User: The target is a bacterial anti-sigma factor antagonist: MQLDIKNENGTSVAYISGEIDHHNAADLRSQLDRYIISSRPSQLVIDLEGITFMDSSGIGLIMGRSKLMKTCGGRLSVHSPQPYIRRVLKLSGIERIVSIT

The starting antibody Fv, with its heavy chain (HC) and light chain (LC) each numbered sequentially, is: VH: EVQLLESGGGLVQPGGSLRLSCAASGFTISTSHMSWVRQAPGKGLEWVSSINGSRGLIYYADSVKGRFTISRDNSKNTLYLQMNSLRAEDTAVYYCARMATGGSDDDPNSDVWGQGTTVTVSS VL: QAVLTQPASLSASPGASASLTCTLRSGLNVGLYNIYWYQQKPGSPPQYLLRYFSDLRKQQGSGVPSRFSGSKDASANAGILLISGLQSEDEADYYCMIFDDDSTVFGGGTKLTVL

The predicted pose of the binder on its target:
Amino acid sequence: MQLDIKNENGTSVAYISGEIDHHNAADLRSQLDRYIISSRPSQLVIDLEGITFMDSSGIGLIMGRSKLMKTCGGRLSVHSPQPYIRRVLKLSGIERIVSIT
Amino acid sequence: EVQLLESGGGLVQPGGSLRLSCAASGFTISTSHMSWVRQAPGKGLEWVSSINGSRGLIYYADSVKGRFTISRDNSKNTLYLQMNSLRAEDTAVYYCARMATGGSDDDPNSDVWGQGTTVTVSS
Amino acid sequence: QAVLTQPASLSASPGASASLTCTLRSGLNVGLYNIYWYQQKPGSPPQYLLRYFSDLRKQQGSGVPSRFSGSKDASANAGILLISGLQSEDEADYYCMIFDDDSTVFGGGTKLTVL
Repeated sequence: MQLDIKNENGTSVAYISGEIDHHNAADLRSQLDRYIISSRPSQLVIDLEGITFMDSSGIGLIMGRSKLMKTCGGRLSVHSPQPYIRRVLKLSGIERIVSIT
Repeated sequence: EVQLLESGGGLVQPGGSLRLSCAASGFTISTSHMSWVRQAPGKGLEWVSSINGSRGLIYYADSVKGRFTISRDNSKNTLYLQMNSLRAEDTAVYYCARMATGGSDDDPNSDVWGQGTTVTVSS
Repeated sequence: QAVLTQPASLSASPGASASLTCTLRSGLNVGLYNIYWYQQKPGSPPQYLLRYFSDLRKQQGSGVPSRFSGSKDASANAGILLISGLQSEDEADYYCMIFDDDSTVFGGGTKLTVL
């Protein structure tokens, strides 16, 4: 699992690749929280194109970071989930709360 | 040859303290998901606390938050549980475990559990 | 309100199959969880049997016989441990477990009796 955060056209984009499960979710949450608190972006995109597996820990990660972004005055969205991951996101109902494109 | 050995259990009065130790051999605890799990006499398994990977992120069950502290000494390859303000309901066998978490690169197909150390909290 | 609910006991005959259930509470979706299964015999620590997320994402514990298998029943919101070809040595307590947020959660356990 790898994370790379870039600022693109005034938007922060977190590119995540590999698998998100309970083994790596806590470290990923810590890195994202540190970035959000220090940089306070107005918009954070979680790019999932490189993600091949995600369970409830990934859902919790997205939900928690959406709440944190809202507390900091910004918005979180999810971009580019592969079809399998899009089905996981739909199963969770997270699209009611977080924009997915 | 992978082993976990708990020690430090015993009889203690309510309000007292104990420190459990768990010596690991055959693998490195500093990169592993390590947990304390307890089992009261005749009861099921109850997770107590975990420390995760090289960043050392720490988690506690609600029933022990503020009273118990998990820690590790990577140079001695040893996990600890400091238990303060002990109560009768903390009476249990305490297991140290490296739990299979899926996606682990160290040894993904098996847990390692110690034999347990008994803590009895009684007046 | 328990996060995971297991029946307290189950009996089955030697050679038969046993189907042990682990039901997640309302608000959790079993399709989003790895369901871990553990066996515990009297006087011994628990032993990891397997985990199941889906048919493509599952793992048998080291040395665990193939007659132990996992599945899910989405309509019941439950994980399932199937033990086929029951042997007397399978008489034990069985626990399911999940990771729920930052917590590790065990079910209450099922005592399997092989009569």

Model: All structures and outcomes here are computed rather than measured, with each mutation's effect inferred from how a structure predictor scores the interface.

User: What does HC Arg55Leu do?

Model: HC Arg55, in CDR-H2, forms a salt bridge with target Asp27, close to the like-charged target Arg34. The candidate is inferior to the start by the score. It has no reliable predicted pose, but losing the charge pair is a plausible cause.

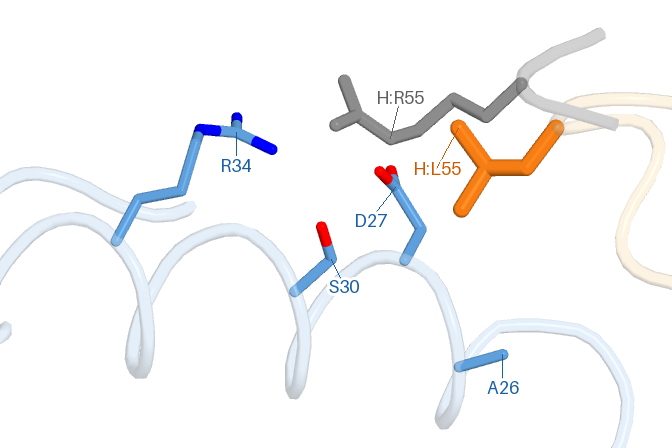
HC Arg55Leu near target Asp27 and Arg34, with the old side chain gray, the new one orange and target residues blue. The close-ups each come from a single predicted structure, whose polar contacts are dashed; the text goes by what most predictions agree on, which may be fewer bonds.

User: And HC Arg55His?

Model: This replaces the same partner of target Asp27, and it too is inferior by the score. Its placement is uncertain. Histidine is shorter and mostly neutral, so polarity alone probably cannot replace arginine's reach and charge.

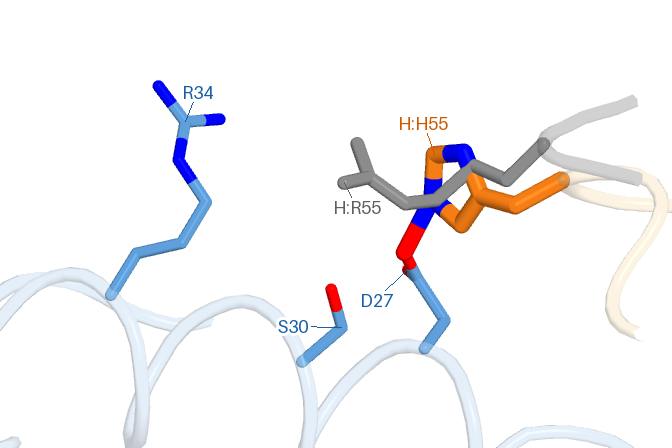
HC Arg55His beside target Asp27, Ser30 and Arg34.

User: How about LC Gly31Leu?

Model: LC Gly31, in CDR-L1, only grazes target Leu91. By the score, leucine is inferior. No dependable structure emerges, so it is only a guess that the loop lacks room or needs glycine's flexibility.

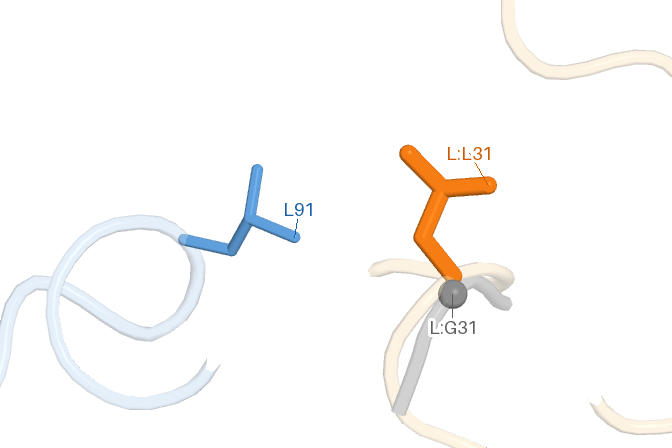
LC Gly31Leu next to target Leu91.

User: What happens with LC Arg57Phe?

Model: LC Arg57, in CDR-L2, pairs with target Glu19, hydrogen-bonds to the backbone of target Thr52 and rests against target Phe53. The candidate is inferior by the score. The prediction cannot place it with confidence, though a ring unable to make either polar bond may suit this site poorly.

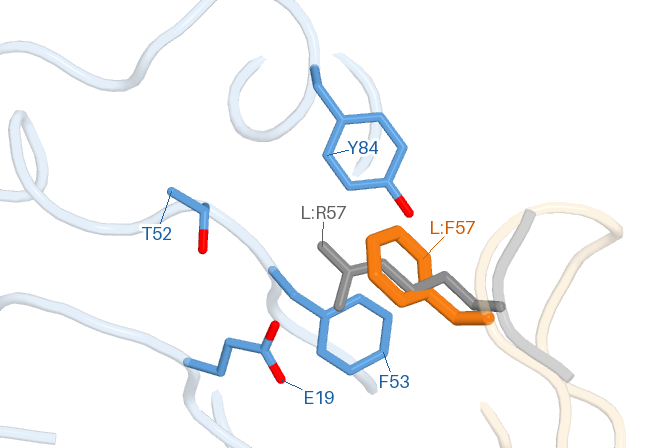
LC Arg57Phe overlaid on the earlier design's pose, with target Glu19, Thr52, Phe53 and Tyr84.

User: What about LC Asn34Arg?

Model: LC Asn34, in CDR-L1, makes marginal contact with target Phe53 and Asp55. Arginine is superior by the score, and this candidate becomes the working design. LC Arg34 forms salt bridges with target Glu19 and Asp21 and lies against target Phe53. Nearby, LC Phe53 gains contact with target Val88, and LC Arg57 with target Tyr84. A long, positive side chain appears to suit this acidic loop.

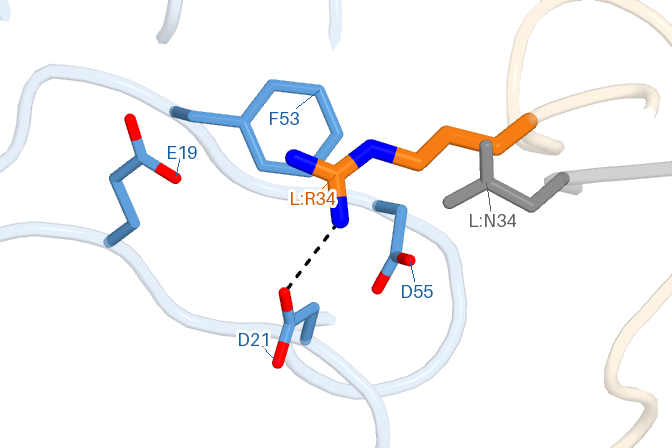
LC Asn34Arg among target Glu19, Asp21, Phe53 and Asp55.

User: How do HC Gly103Glu and LC Leu32Tyr fare together?

Model: HC Gly103, in CDR-H3, skims target Glu19 and Asp21. LC Leu32 touches target Ser56, Leu91 and Ser92, sharing a backbone hydrogen bond with the first. The pair is inferior to the working design by the score.

Tyrosine keeps leucine's contacts, and glutamate makes a backbone hydrogen bond to target Asp21. However, LC Arg34 trades target Glu19 for Asp55, HC Asn52 loses its bond to target His23, and LC Phe53 leaves target Val88. Negative charge beside an acidic loop may be unfavorable, but neither mutation is isolated.

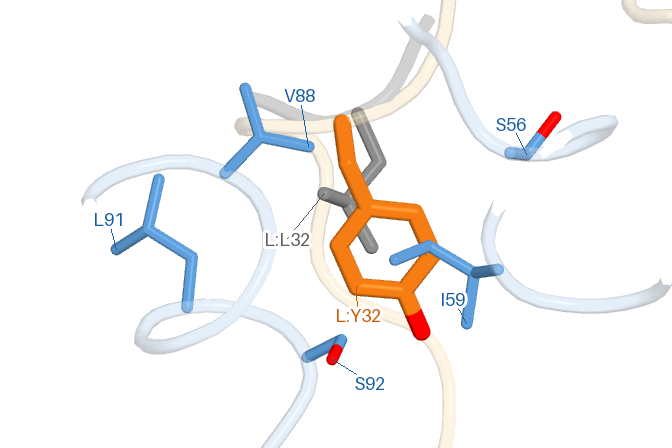
LC Leu32Tyr with target Ser56, Leu91 and Ser92.

User: What does LC Arg34Lys do?

Model: LC Arg34 bridges target Glu19 and Asp21 and touches target Phe53. By the score, lysine is superior, and it is carried forward. It keeps target Asp21 and Phe53 but loses Glu19. The links from HC Asn52, LC Phe53 and LC Arg57 to target His23, Val88 and Tyr84, respectively, also disappear. The contacts do not explain the gain.

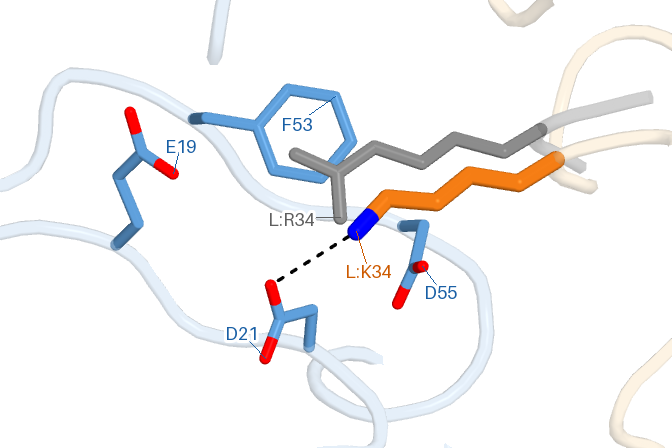
LC Arg34Lys near target Glu19, Asp21 and Phe53.

User: And HC Thr101Gly?

Model: HC Thr101, in CDR-H3, sits against target His22 and His23. The candidate is about level by the score, so threonine stays. Glycine makes a backbone hydrogen bond to target His23, which may offset the lost packing.

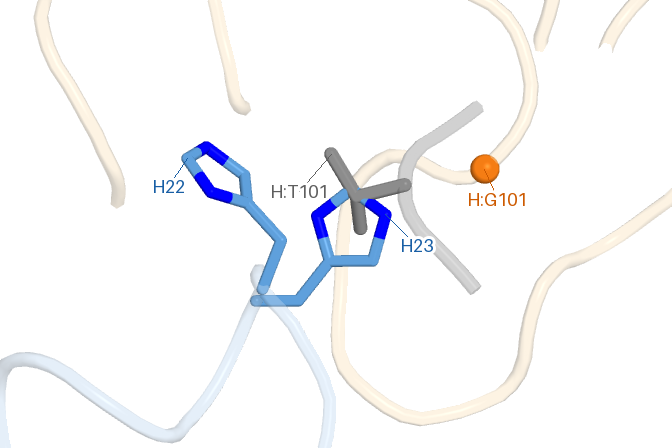
HC Thr101Gly beside target His22 and His23.

User: What about HC Gly103Ala with LC Lys34Asn?

Model: In the working design, both positions engage target Asp21, HC Gly103 through a backbone hydrogen bond and LC Lys34 through a salt bridge. The lysine also touches target Phe53. The combination is inferior by the score.

Alanine keeps the backbone bond and adds contact with target Phe53, while asparagine merely brushes target Asp55. Losing the positive charge is the likelier cause, given the earlier results at LC position 34, though alanine may contribute.

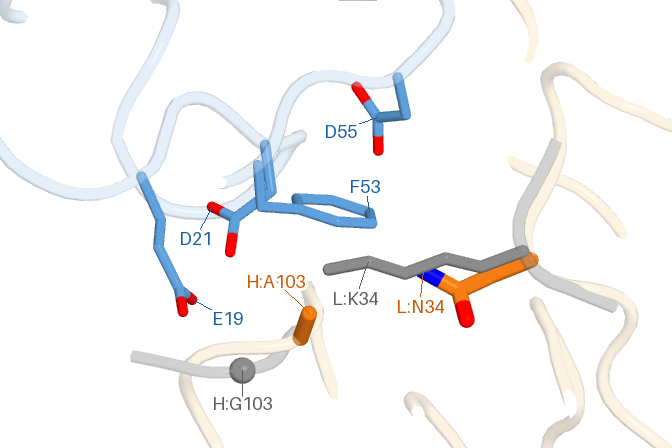
HC Gly103Ala and LC Lys34Asn with target Asp21, Phe53 and Asp55.

User: How does HC Leu57Phe compare?

Model: HC Leu57, in CDR-H2, touches target Ala26. Phenylalanine is superior by the score and joins the working design. Its ring spans target Ala26, Asp27 and Ser30, and HC His33 gains contact with target His22. The broader side chain probably covers this helix more fully.

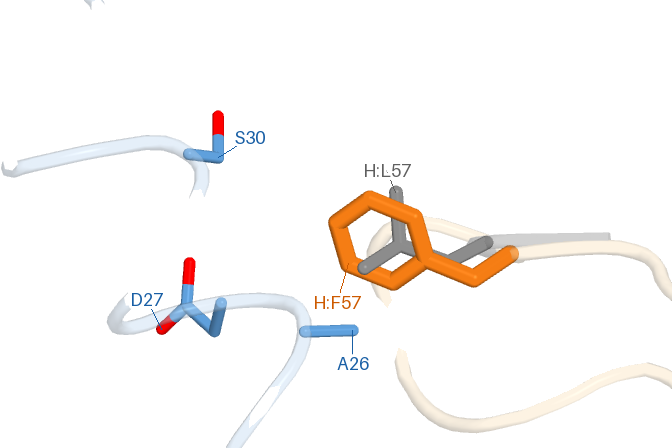
HC Leu57Phe alongside target Ala26, Asp27 and Ser30.

User: What comes of LC Lys34Arg plus LC Arg57His?

Model: LC Lys34 pairs with target Asp21 and LC Arg57 with target Glu19, and both touch target Phe53. This candidate is superior by the score, so both mutations are kept.

LC Arg34 now bridges both acids. LC His57 hydrogen-bonds to the backbone of target Thr52 and nestles against target Phe53 and Tyr84, while LC Phe53 regains target Val88. The two may divide the work, arginine handling charge and histidine the aromatic neighbors, but this comparison cannot credit either alone.

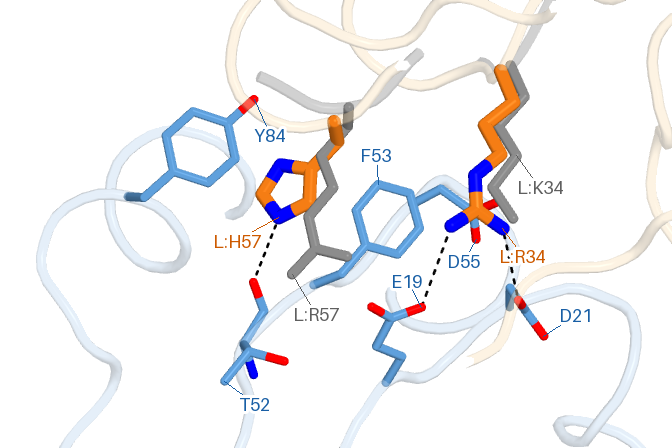
LC Lys34Arg and LC Arg57His among target Glu19, Asp21, Thr52, Phe53 and Tyr84.

User: And LC Phe53Asn?

Model: LC Phe53, in CDR-L2, lies against the target's own Phe53, along with its Asp55 and Val88. The candidate is far inferior by the score. Asparagine still touches target Phe53 and hydrogen-bonds to target Tyr84, but loses the other contacts. A small polar group apparently cannot replace the ring's hydrophobic coverage.

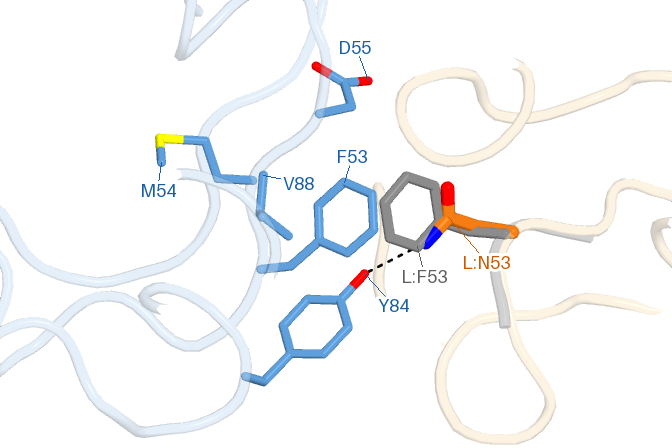
LC Phe53Asn with target Phe53, Asp55, Tyr84 and Val88.

User: What does LC Phe99Ser do?

Model: LC Phe99, in CDR-L3, rests on target His22. By the score, serine is inferior. It touches and hydrogen-bonds to that histidine, but LC Asp101 loses its backbone bond there. Target His23 loses its bond with HC Asn52 and its packing with HC Thr101. New backbone bonds from HC Thr101 to target His23 and from HC Gly103 to target Asp21 seem not to compensate, suggesting that the ring helps seat this region.

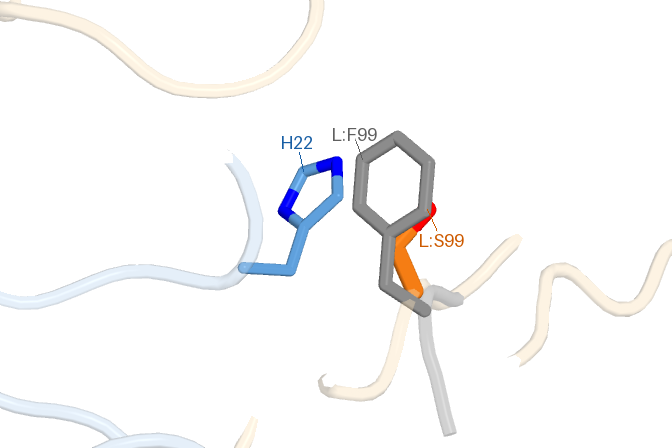
LC Phe99Ser next to target His22.

User: How about HC Ile29Val with LC His57Arg?

Model: HC Ile29, in CDR-H1, has no consistent target contact, while LC His57 engages target Thr52, Phe53 and Tyr84. The pair is inferior by the score. Valine also stays off the interface. Arginine keeps target Thr52 and Phe53 and gains a salt bridge with target Glu19, but loses target Tyr84. That loss may matter, although this candidate cannot separate the two mutations.

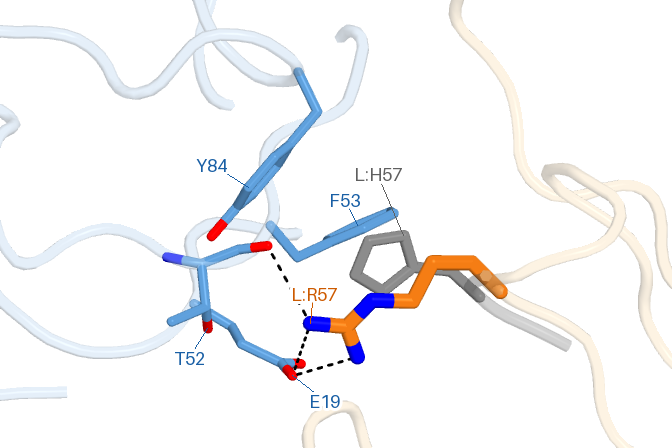
LC His57Arg near target Glu19, Thr52, Phe53 and Tyr84.

User: And HC Ile29Val alone?

Model: HC Ile29 has no lasting partner on the target. The candidate is roughly equal by the score, so isoleucine stays. Valine gains no steady contact either. This points to LC His57Arg as the cause of the previous decline, perhaps because another positive charge adds little when LC Arg34 already pairs with target Glu19.

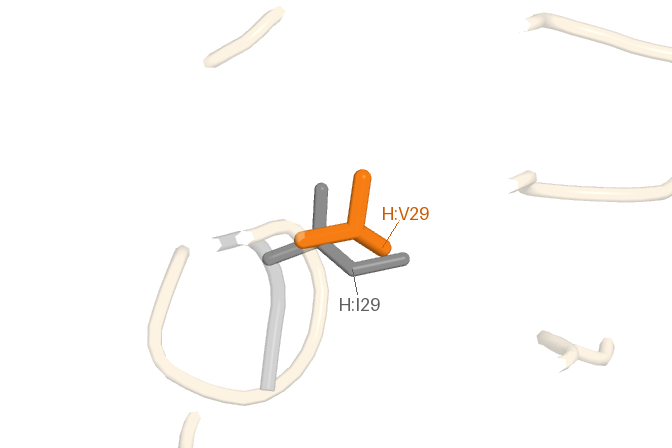
HC Ile29Val, with no target residue near enough to be drawn.

User: Which design ranks highest overall?

Model: The working design with HC Leu57Phe, LC Asn34Arg and LC Arg57His does. It is far superior to the start by the score, and its interface is predicted with confidence.

Its sequence is: VH: EVQLLESGGGLVQPGGSLRLSCAASGFTISTSHMSWVRQAPGKGLEWVSSINGSRGFIYYADSVKGRFTISRDNSKNTLYLQMNSLRAEDTAVYYCARMATGGSDDDPNSDVWGQGTTVTVSS VL: QAVLTQPASLSASPGASASLTCTLRSGLNVGLYRIYWYQQKPGSPPQYLLRYFSDLHKQQGSGVPSRFSGSKDASANAGILLISGLQSEDEADYYCMIFDDDSTVFGGGTKLTVL

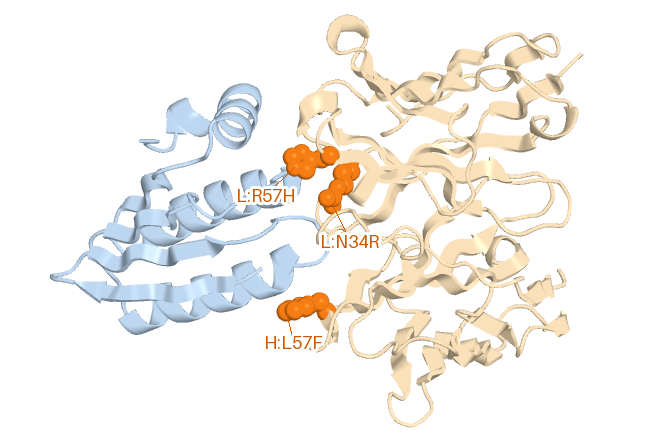
The whole final complex, with the target pale blue, the binder pale orange and side chains that differ from the start as orange spheres.

User: What does this target want from a binder?

Model: The predictions favor positive charge facing the target's acids: HC Arg55 at target Asp27, and arginine or lysine at LC position 34 for the loop holding target Glu19 and Asp21. Lysine leads there alongside LC Arg57, but the best combination is LC Arg34 with LC His57, whose ring both packs and hydrogen-bonds.

They also favor aromatic coverage: HC Phe57 on the helix at target Ala26, LC Phe99 on target His22, and especially LC Phe53 against target Phe53 and Val88. The modelled interface retains LC Leu32's backbone bond to target Ser56 and LC Asp102's salt bridge with target Arg29, though no candidate tests either alone.

They disfavor small polar replacements for LC Phe53 or Phe99, leucine or histidine at HC position 55, phenylalanine at LC position 57, leucine in place of LC Gly31 and, less certainly, added negative charge beside the target's acidic loop.